Q: The target is a jacalin-type lectin domain-containing protein from Clupeocephala.

Target sequence: MAVKSFNCLVRSLFFLLAVQPHYSFSPSVGSGGGTSFAITGEDRITAVKVWDTIQFRYGFVWSSVAGFSYGNLHELDLFDDEAIIQISGKYSHYVQSIVFNTNMGRSLFAGQPYGHSFNMYPENSQAELHFISGRVHGGITSIGAHWAVFEPNFNHTAH

Starting minibinder sequence: PSVITFKIPGYEGYTVVVQVQKDKNDPNKLKLHVLLKKENNEVVDFGVVPLKFDEDEELTEEEIEEKIKEKAKEIALEVLEQ

Here is the predicted structure of the unmutated complex.
Amino acid sequence: MAVKSFNCLVRSLFFLLAVQPHYSFSPSVGSGGGTSFAITGEDRITAVKVWDTIQFRYGFVWSSVAGFSYGNLHELDLFDDEAIIQISGKYSHYVQSIVFNTNMGRSLFAGQPYGHSFNMYPENSQAELHFISGRVHGGITSIGAHWAVFEPNFNHTAH
Amino acid sequence: PSVITFKIPGYEGYTVVVQVQKDKNDPNKLKLHVLLKKENNEVVDFGVVPLKFDEDEELTEEEIEEKIKEKAKEIALEVLEQ
Repeated sequence: MAVKSFNCLVRSLFFLLAVQPHYSFSPSVGSGGGTSFAITGEDRITAVKVWDTIQFRYGFVWSSVAGFSYGNLHELDLFDDEAIIQISGKYSHYVQSIVFNTNMGRSLFAGQPYGHSFNMYPENSQAELHFISGRVHGGITSIGAHWAVFEPNFNHTAH
Repeated sequence: PSVITFKIPGYEGYTVVVQVQKDKNDPNKLKLHVLLKKENNEVVDFGVVPLKFDEDEELTEEEIEEKIKEKAKEIALEVLEQ
């Protein structure tokens, strides 16, 4: 009786520790037609800008993007201790709108909200957005998020 | 674009954040990007709505802000009361 309760508590604690890895993937949302893409880089994301496509800056280098830049540019330059910790959006056949939300409470909006809502977060509270992946057919048909901890010992802000 | 932040009485665990963008082609029209956030900074949901003023309407900044809050509150309540 007491042994069963103790073993259950120990298993629960161990399980909690095991569910916060340094890397995690928010599974893709959307219809997923077309060809695959990934926007990657070696360093932390230092800026994000959005037209009809998404682009990140890694260190001092902007990633390439496929497609045509059109309309108003929306850009967010991240502070040194700032990172993207949530993606919120809406999708139907396409990803219709997206919000990048930072640990400092800043947000970058893009698109026109329509369809099903989704929210993506890292499993580890110390992780931040490293890159996105998905599929494209005319527009973005699906999007998924890849989260990583960049400080090997502790959270990003503690050092 | 300016940012307006406020709380709704009865829903103190949430904050409404409005990013206000002027319409490029219509000086009497605003585009409101409305975020609903928890106190822990989590975006719960968001929307975009227009707010248009009459051509002859002269409003103070305070009156404009109140109209913005009123419109954004409508959107936030739709999410909260689902």

A: Structures and outcomes alike are computed, not measured, with each mutation's effect inferred from a model's assessment of the predicted interface.

Q: Comment on whether p.Lys24Arg, in a binder loop, favours or disfavours binding to the target.

A: It is predicted to do neither. Lys24 hydrogen-bonds to the target's Asn72, and arginine makes the same bond. Both side chains are long, positively charged donors, which probably makes them interchangeable here. The starting design remains the current lead.

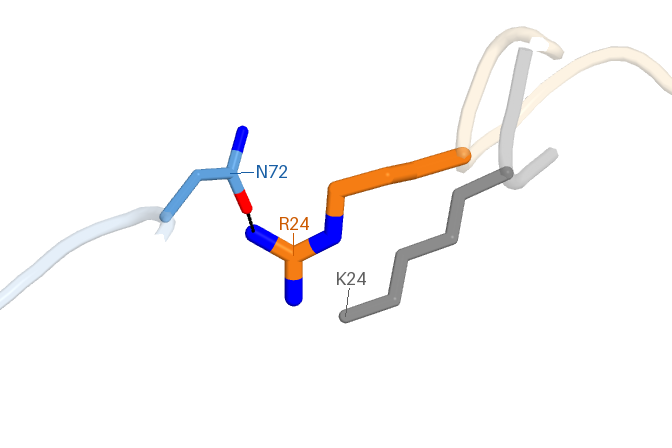
Close-up of p.Lys24Arg with target Asn72, showing the old side chain in gray, the new one in orange and target residues in blue. Only one of the repeated predictions is pictured each time, with dashes for its possible hydrogen bonds; the text follows the consensus of the predictions, so the two can differ.

Q: How does p.Val44Leu, in the binder's fourth strand, change binding?

A: It sharply erodes predicted binding, and the candidate is dropped. Val44 hydrogen-bonds through its backbone to the target's Asn119, whereas the leucine candidate has no reliable docked position. Leucine has the same backbone atoms, so that contact does not explain the loss. Valine's beta-branched side chain favours a strand conformation and may help hold this segment in shape.

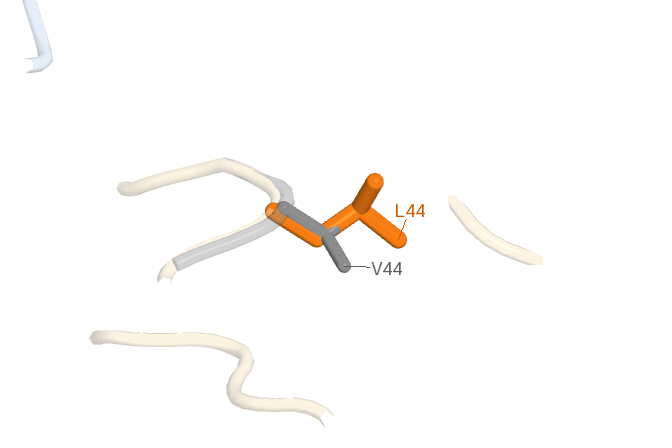
Close-up of p.Val44Leu, with no target residue near enough to be drawn.

Q: In which direction does p.Pro1Met, at the binder's N-terminus, shift affinity?

A: Neither direction; predicted affinity is essentially unchanged. Neither proline nor methionine keeps a consistent contact with the target, so the longer hydrophobic side chain apparently has little to offer. Pro1 stays.

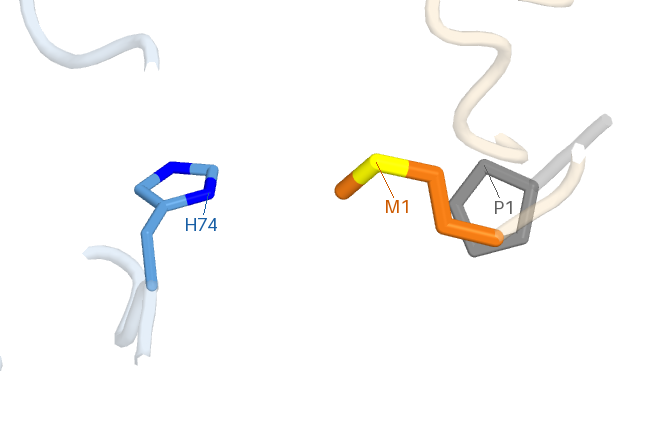
Close-up of p.Pro1Met with target His74.

Q: Does p.Phe46Val, in the fourth strand, strengthen the binder's hold?

A: No, predicted binding gets much weaker. Phe46 lies across a broad patch of the target formed by Ser88, Gly89, Lys90, Ser97, Val99, Phe109 and Pro113. With valine, the model cannot place the binder with confidence. Valine is hydrophobic too, but probably too small to cover the surface that the flat ring does. Phe46 is kept.

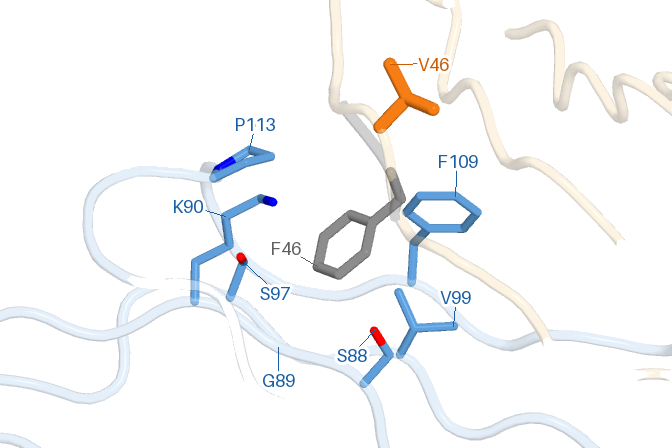
Close-up of p.Phe46Val laid onto the earlier design's pose, with target Ser88, Gly89, Lys90, Ser97, Val99, Phe109 and Pro113.

Q: Might p.Val48Ala, further along that strand, be expected to bind more poorly?

A: No; it is predicted to bind better, and it becomes the current lead. Alanine rests against the target's Pro113 just as valine does, while the hydrogen bond from binder Lys24 to target Asn72 disappears. These contacts do not account for the gain. Possibly the smaller side chain lets the strand settle more comfortably against the target loop carrying Pro113.

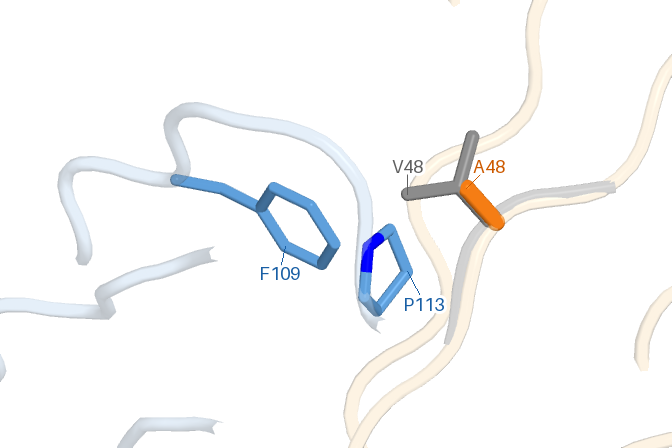
Close-up of p.Val48Ala with target Phe109 and Pro113.

Q: Does p.Val43Ser, in the loop before the fourth strand, improve on that lead?

A: No, it makes predicted binding far worse. Val43 hydrogen-bonds through its backbone to the target's Gln86 and nestles against Gln86, Ser88 and Asn101. The serine candidate finds no dependable binding arrangement. Although those neighbours are polar, the site seems to need valine's compact, branched bulk, which serine lacks. Val43 stays.

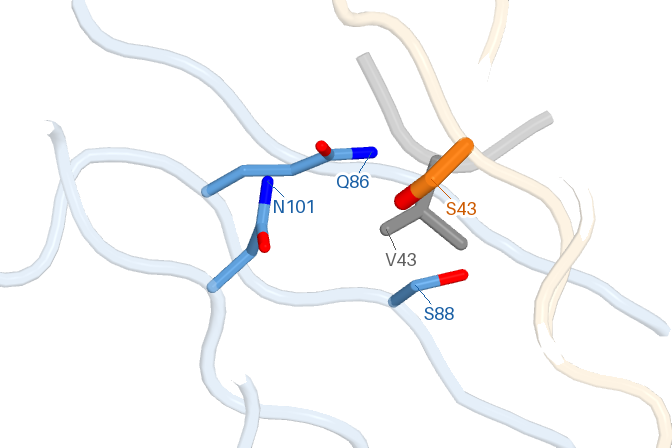
Close-up of p.Val43Ser laid onto the earlier design's pose, with target Gln86, Ser88 and Asn101.

Q: Does p.Lys38Asn, in the binder's third strand, favour or disfavour binding?

A: Neither, according to the prediction. Position 38 has no lasting contact with the target as lysine or as asparagine. Elsewhere, binder Lys24 regains its hydrogen bond to target Asn72, and binder Glu42 loses one to target Tyr121. These shifts may cancel, or both bonds may matter little. The current lead still carries only p.Val48Ala.

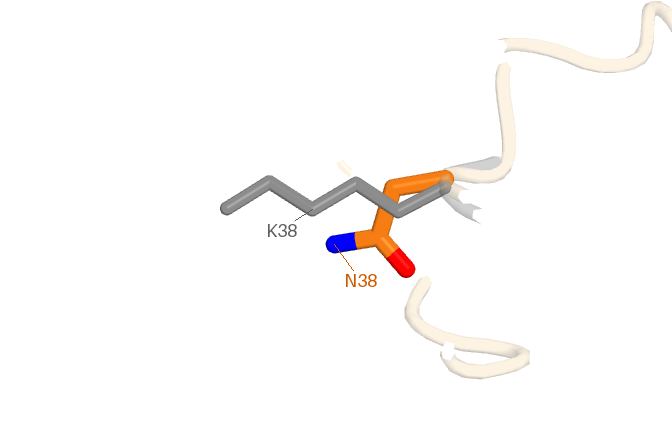
Close-up of p.Lys38Asn, with no target residue near enough to be drawn.

Q: Explain how p.Glu42Asp, in the loop before the fourth strand, changes binding.

A: It leaves predicted binding about as it is. Glu42 both leans on the target's Tyr121 and hydrogen-bonds to it. Aspartate, shorter by a methylene group, keeps the charge and the packing but loses the bond, which suggests that the bond contributes little. The mutation is not carried forward.

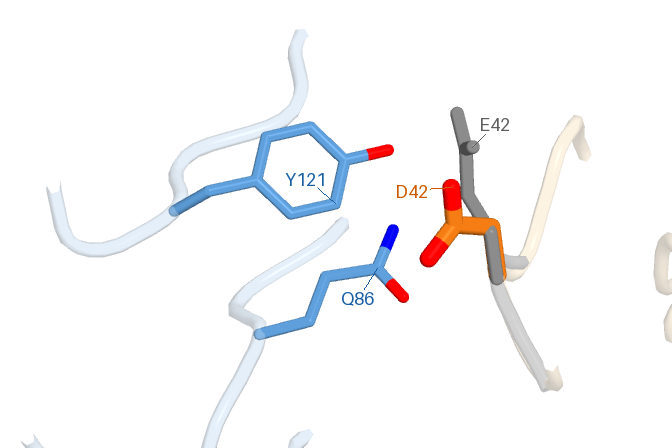
Close-up of p.Glu42Asp with target Gln86 and Tyr121.

Q: Predict the direction in which p.Phe46Tyr shifts affinity.

A: Downward; predicted affinity drops steeply. Phenylalanine's packing across the target patch around Gly89, Val99 and Phe109 gives way to a complex with no well-defined arrangement. Tyrosine adds only a hydroxyl at the ring's tip, so the site may lack either room for it or a partner to offset its burial. The current lead keeps Phe46.

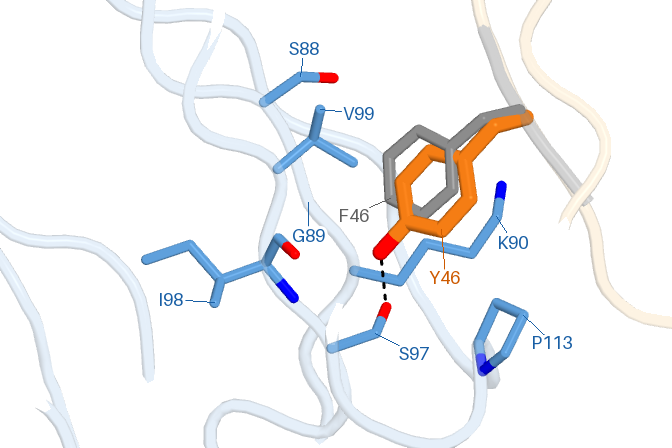
Close-up of p.Phe46Tyr with target Ser88, Gly89, Lys90, Ser97, Ile98, Val99 and Pro113.

Q: Does p.Phe46Glu strengthen how the binder holds onto the target?

A: No, the modelled hold is far weaker, and the candidate is set aside. Glutamate hydrogen-bonds to the target's Ser88 and the backbone of Gly89, and still packs against those residues, Val99 and Phe109. However, it loses the ring's contacts with Lys90, Ser97 and Pro113. Binder Val43 also slips off target Ser88, while the backbone of binder Ala48 gains a bond to target Gln112. The new bonds probably cannot repay the lost packing and the cost of putting a charge against a partly hydrophobic surface.

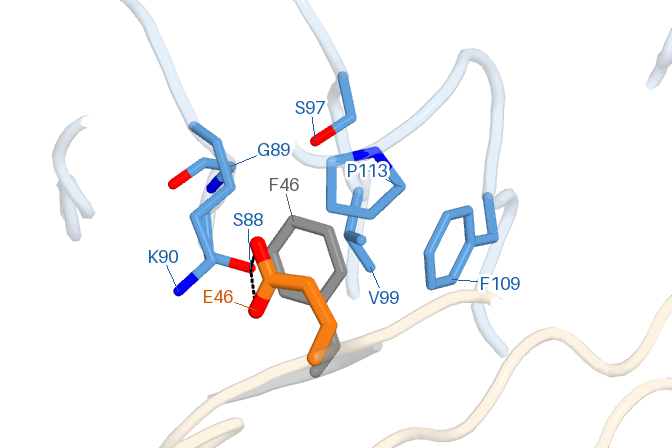
Close-up of p.Phe46Glu with target Ser88, Gly89, Lys90, Ser97, Val99, Phe109 and Pro113.

Q: Might p.Gly47Asp, also in the fourth strand, be expected to bind more poorly?

A: No; better binding is expected, and the current lead now carries p.Gly47Asp along with p.Val48Ala. Glycine only grazes the target's Phe109 and Pro113, and aspartate brushes these and Gln112 just as lightly. The clearer changes are next door: binder Ala48 gains packing against Phe109 and a backbone hydrogen bond to Gln112, while binder Phe46 loses touch with target Ser97. The benefit may therefore be indirect, with the replacement of flexible glycine steadying the strand beside the target's loop.

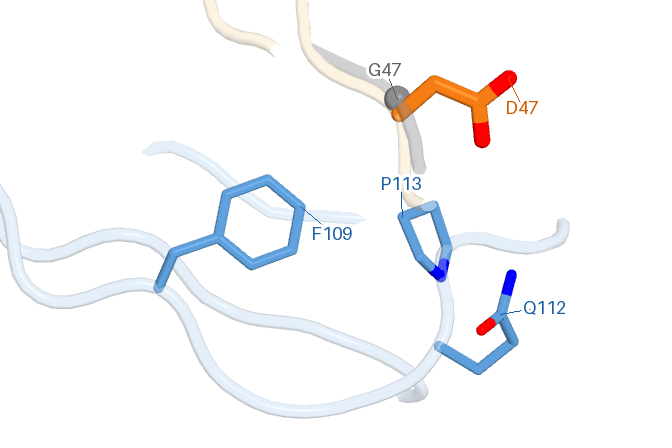
Close-up of p.Gly47Asp with target Phe109, Gln112 and Pro113.

Q: Does p.Phe46His improve binding over this lead?

A: No, it is roughly neutral in the prediction, so Phe46 stays. Histidine keeps the packing against the target's Gly89, Lys90, Val99, Phe109 and Pro113, gives up Ser88 and adds a hydrogen bond to Ser97. Set beside valine, tyrosine and glutamate, this suggests that the site suits a flat ring no longer than phenylalanine's and tolerates some polarity. The comparison is imperfect, because only the histidine candidate also carries Asp47.

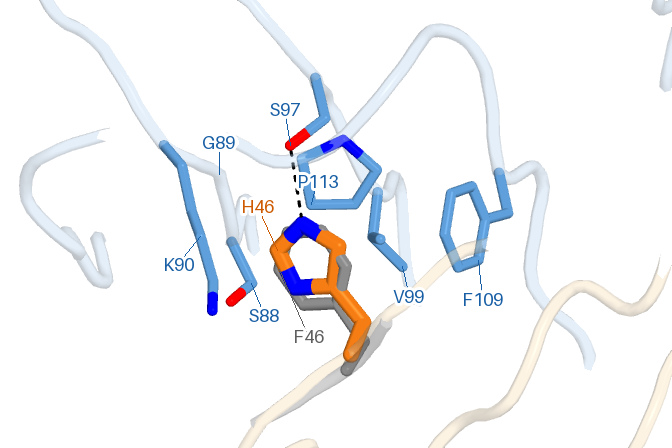
Close-up of p.Phe46His with target Ser88, Gly89, Lys90, Ser97, Val99, Phe109 and Pro113.

Q: Comment on whether p.Val43Arg favours or disfavours binding.

A: It strongly disfavours predicted binding and is not kept. Valine's backbone bond and its fit against the target's Gln86, Ser88 and Asn101 are replaced by an uncertain placement of the whole binder. Arginine is long and charged, and may not fit the space. Since small, polar serine also fares badly, this position probably needs a compact nonpolar side chain.

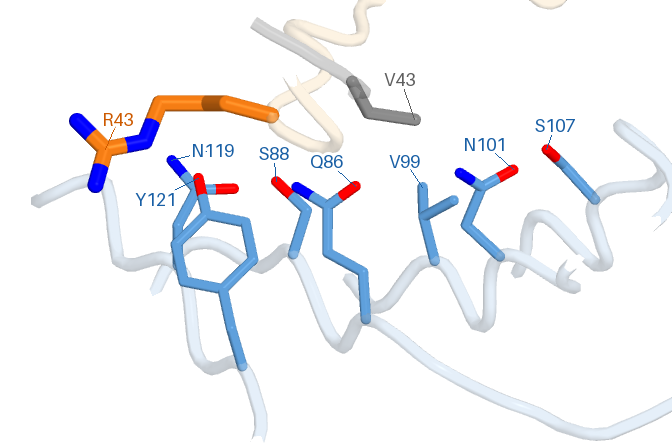
Close-up of p.Val43Arg laid onto the earlier design's pose, with target Gln86, Ser88, Val99, Asn101, Ser107, Asn119 and Tyr121.

Q: How does p.Gln21Asp, in the binder's second strand, change binding?

A: It erodes predicted binding, so Gln21 stays. Glutamine only skims the target's His74, whereas aspartate hydrogen-bonds to it. Meanwhile, binder Leu35 loses its packing against target Val99. The new bond may draw the binder slightly out of position, trading hydrophobic contact for a less valuable polar one.

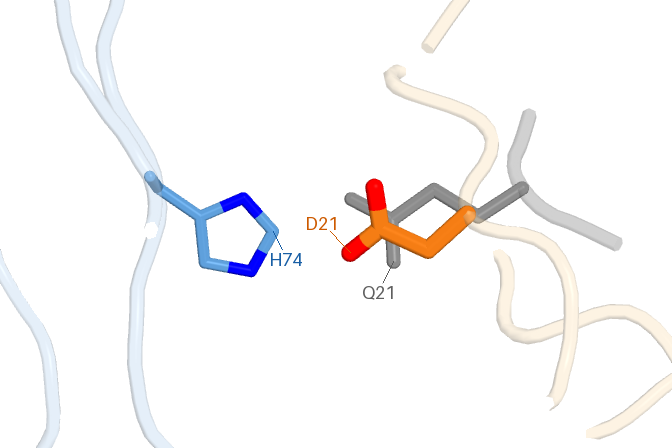
Close-up of p.Gln21Asp with target His74.

Q: Which way does p.Glu42Asp shift affinity now that the current lead carries Asp47?

A: Neither way; predicted affinity is again about the same. As before, aspartate stays against the target's Tyr121 but lacks glutamate's hydrogen bond to it, reinforcing the inference that this bond is dispensable. Glu42 is retained.

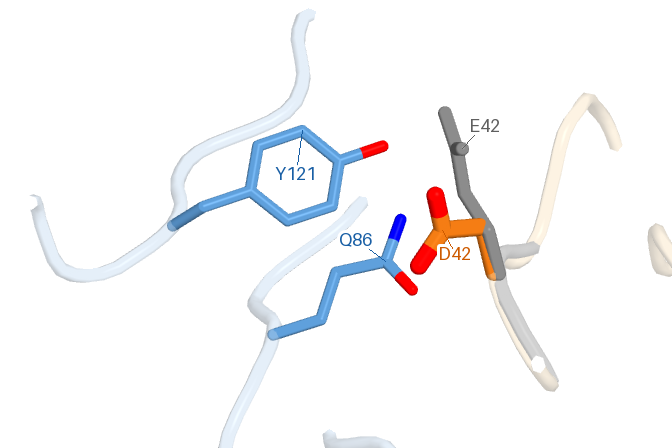
Close-up of p.Glu42Asp with target Gln86 and Tyr121.

Q: Which design comes out best overall?

A: The one combining p.Val48Ala and p.Gly47Asp. It is predicted to bind far better than the starting design, with a confidently modelled interface.

Final sequence: PSVITFKIPGYEGYTVVVQVQKDKNDPNKLKLHVLLKKENNEVVDFDAVPLKFDEDEELTEEEIEEKIKEKAKEIALEVLEQ

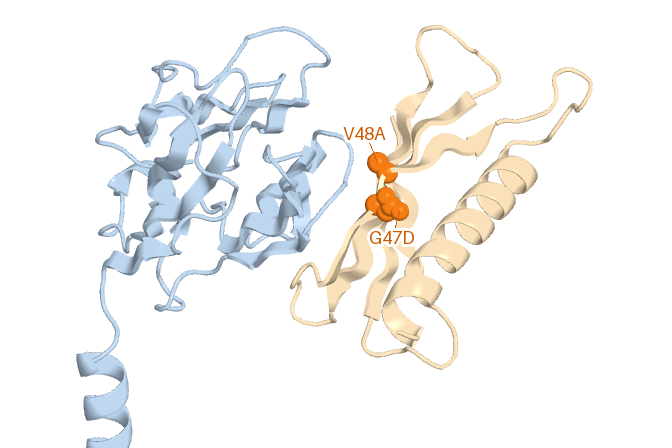
The whole final complex, with the target in pale blue, the binder in pale orange and side chains that differ from the start as orange spheres.

Q: What does this target want from a binder?

A: The predictions favour a closely fitted segment from binder position 43 to 48. Position 46 needs a flat ring, phenylalanine or histidine, over the target's Gly89, Lys90, Val99, Phe109 and Pro113. Valine is preferred at 43, against target Gln86, Ser88 and Asn101, and also at 44, although Val44's bond to target Asn119 is absent from the final model. Aspartate at 47 and a small alanine at 48 suit the target surface around Phe109, Gln112 and Pro113.

Other contacts support this segment in the model, though no mutation probes them directly. Binder His33 and Leu35 pack against target Phe109, with Leu35 also reaching Val99, and binder Asp45 forms a salt bridge with target Lys90. Binder Gln19, Lys37 and Asn41 supply hydrogen bonds to the target stretch from Asn101 to Ser107.

The substitutions tried at binder positions 1, 24, 38 and 42 make little predicted difference. The predictions argue against valine, tyrosine or glutamate at 46, serine or arginine at 43, leucine at 44 and aspartate at 21. Overall, they favour preserving close packing over gaining a hydrogen bond at its expense.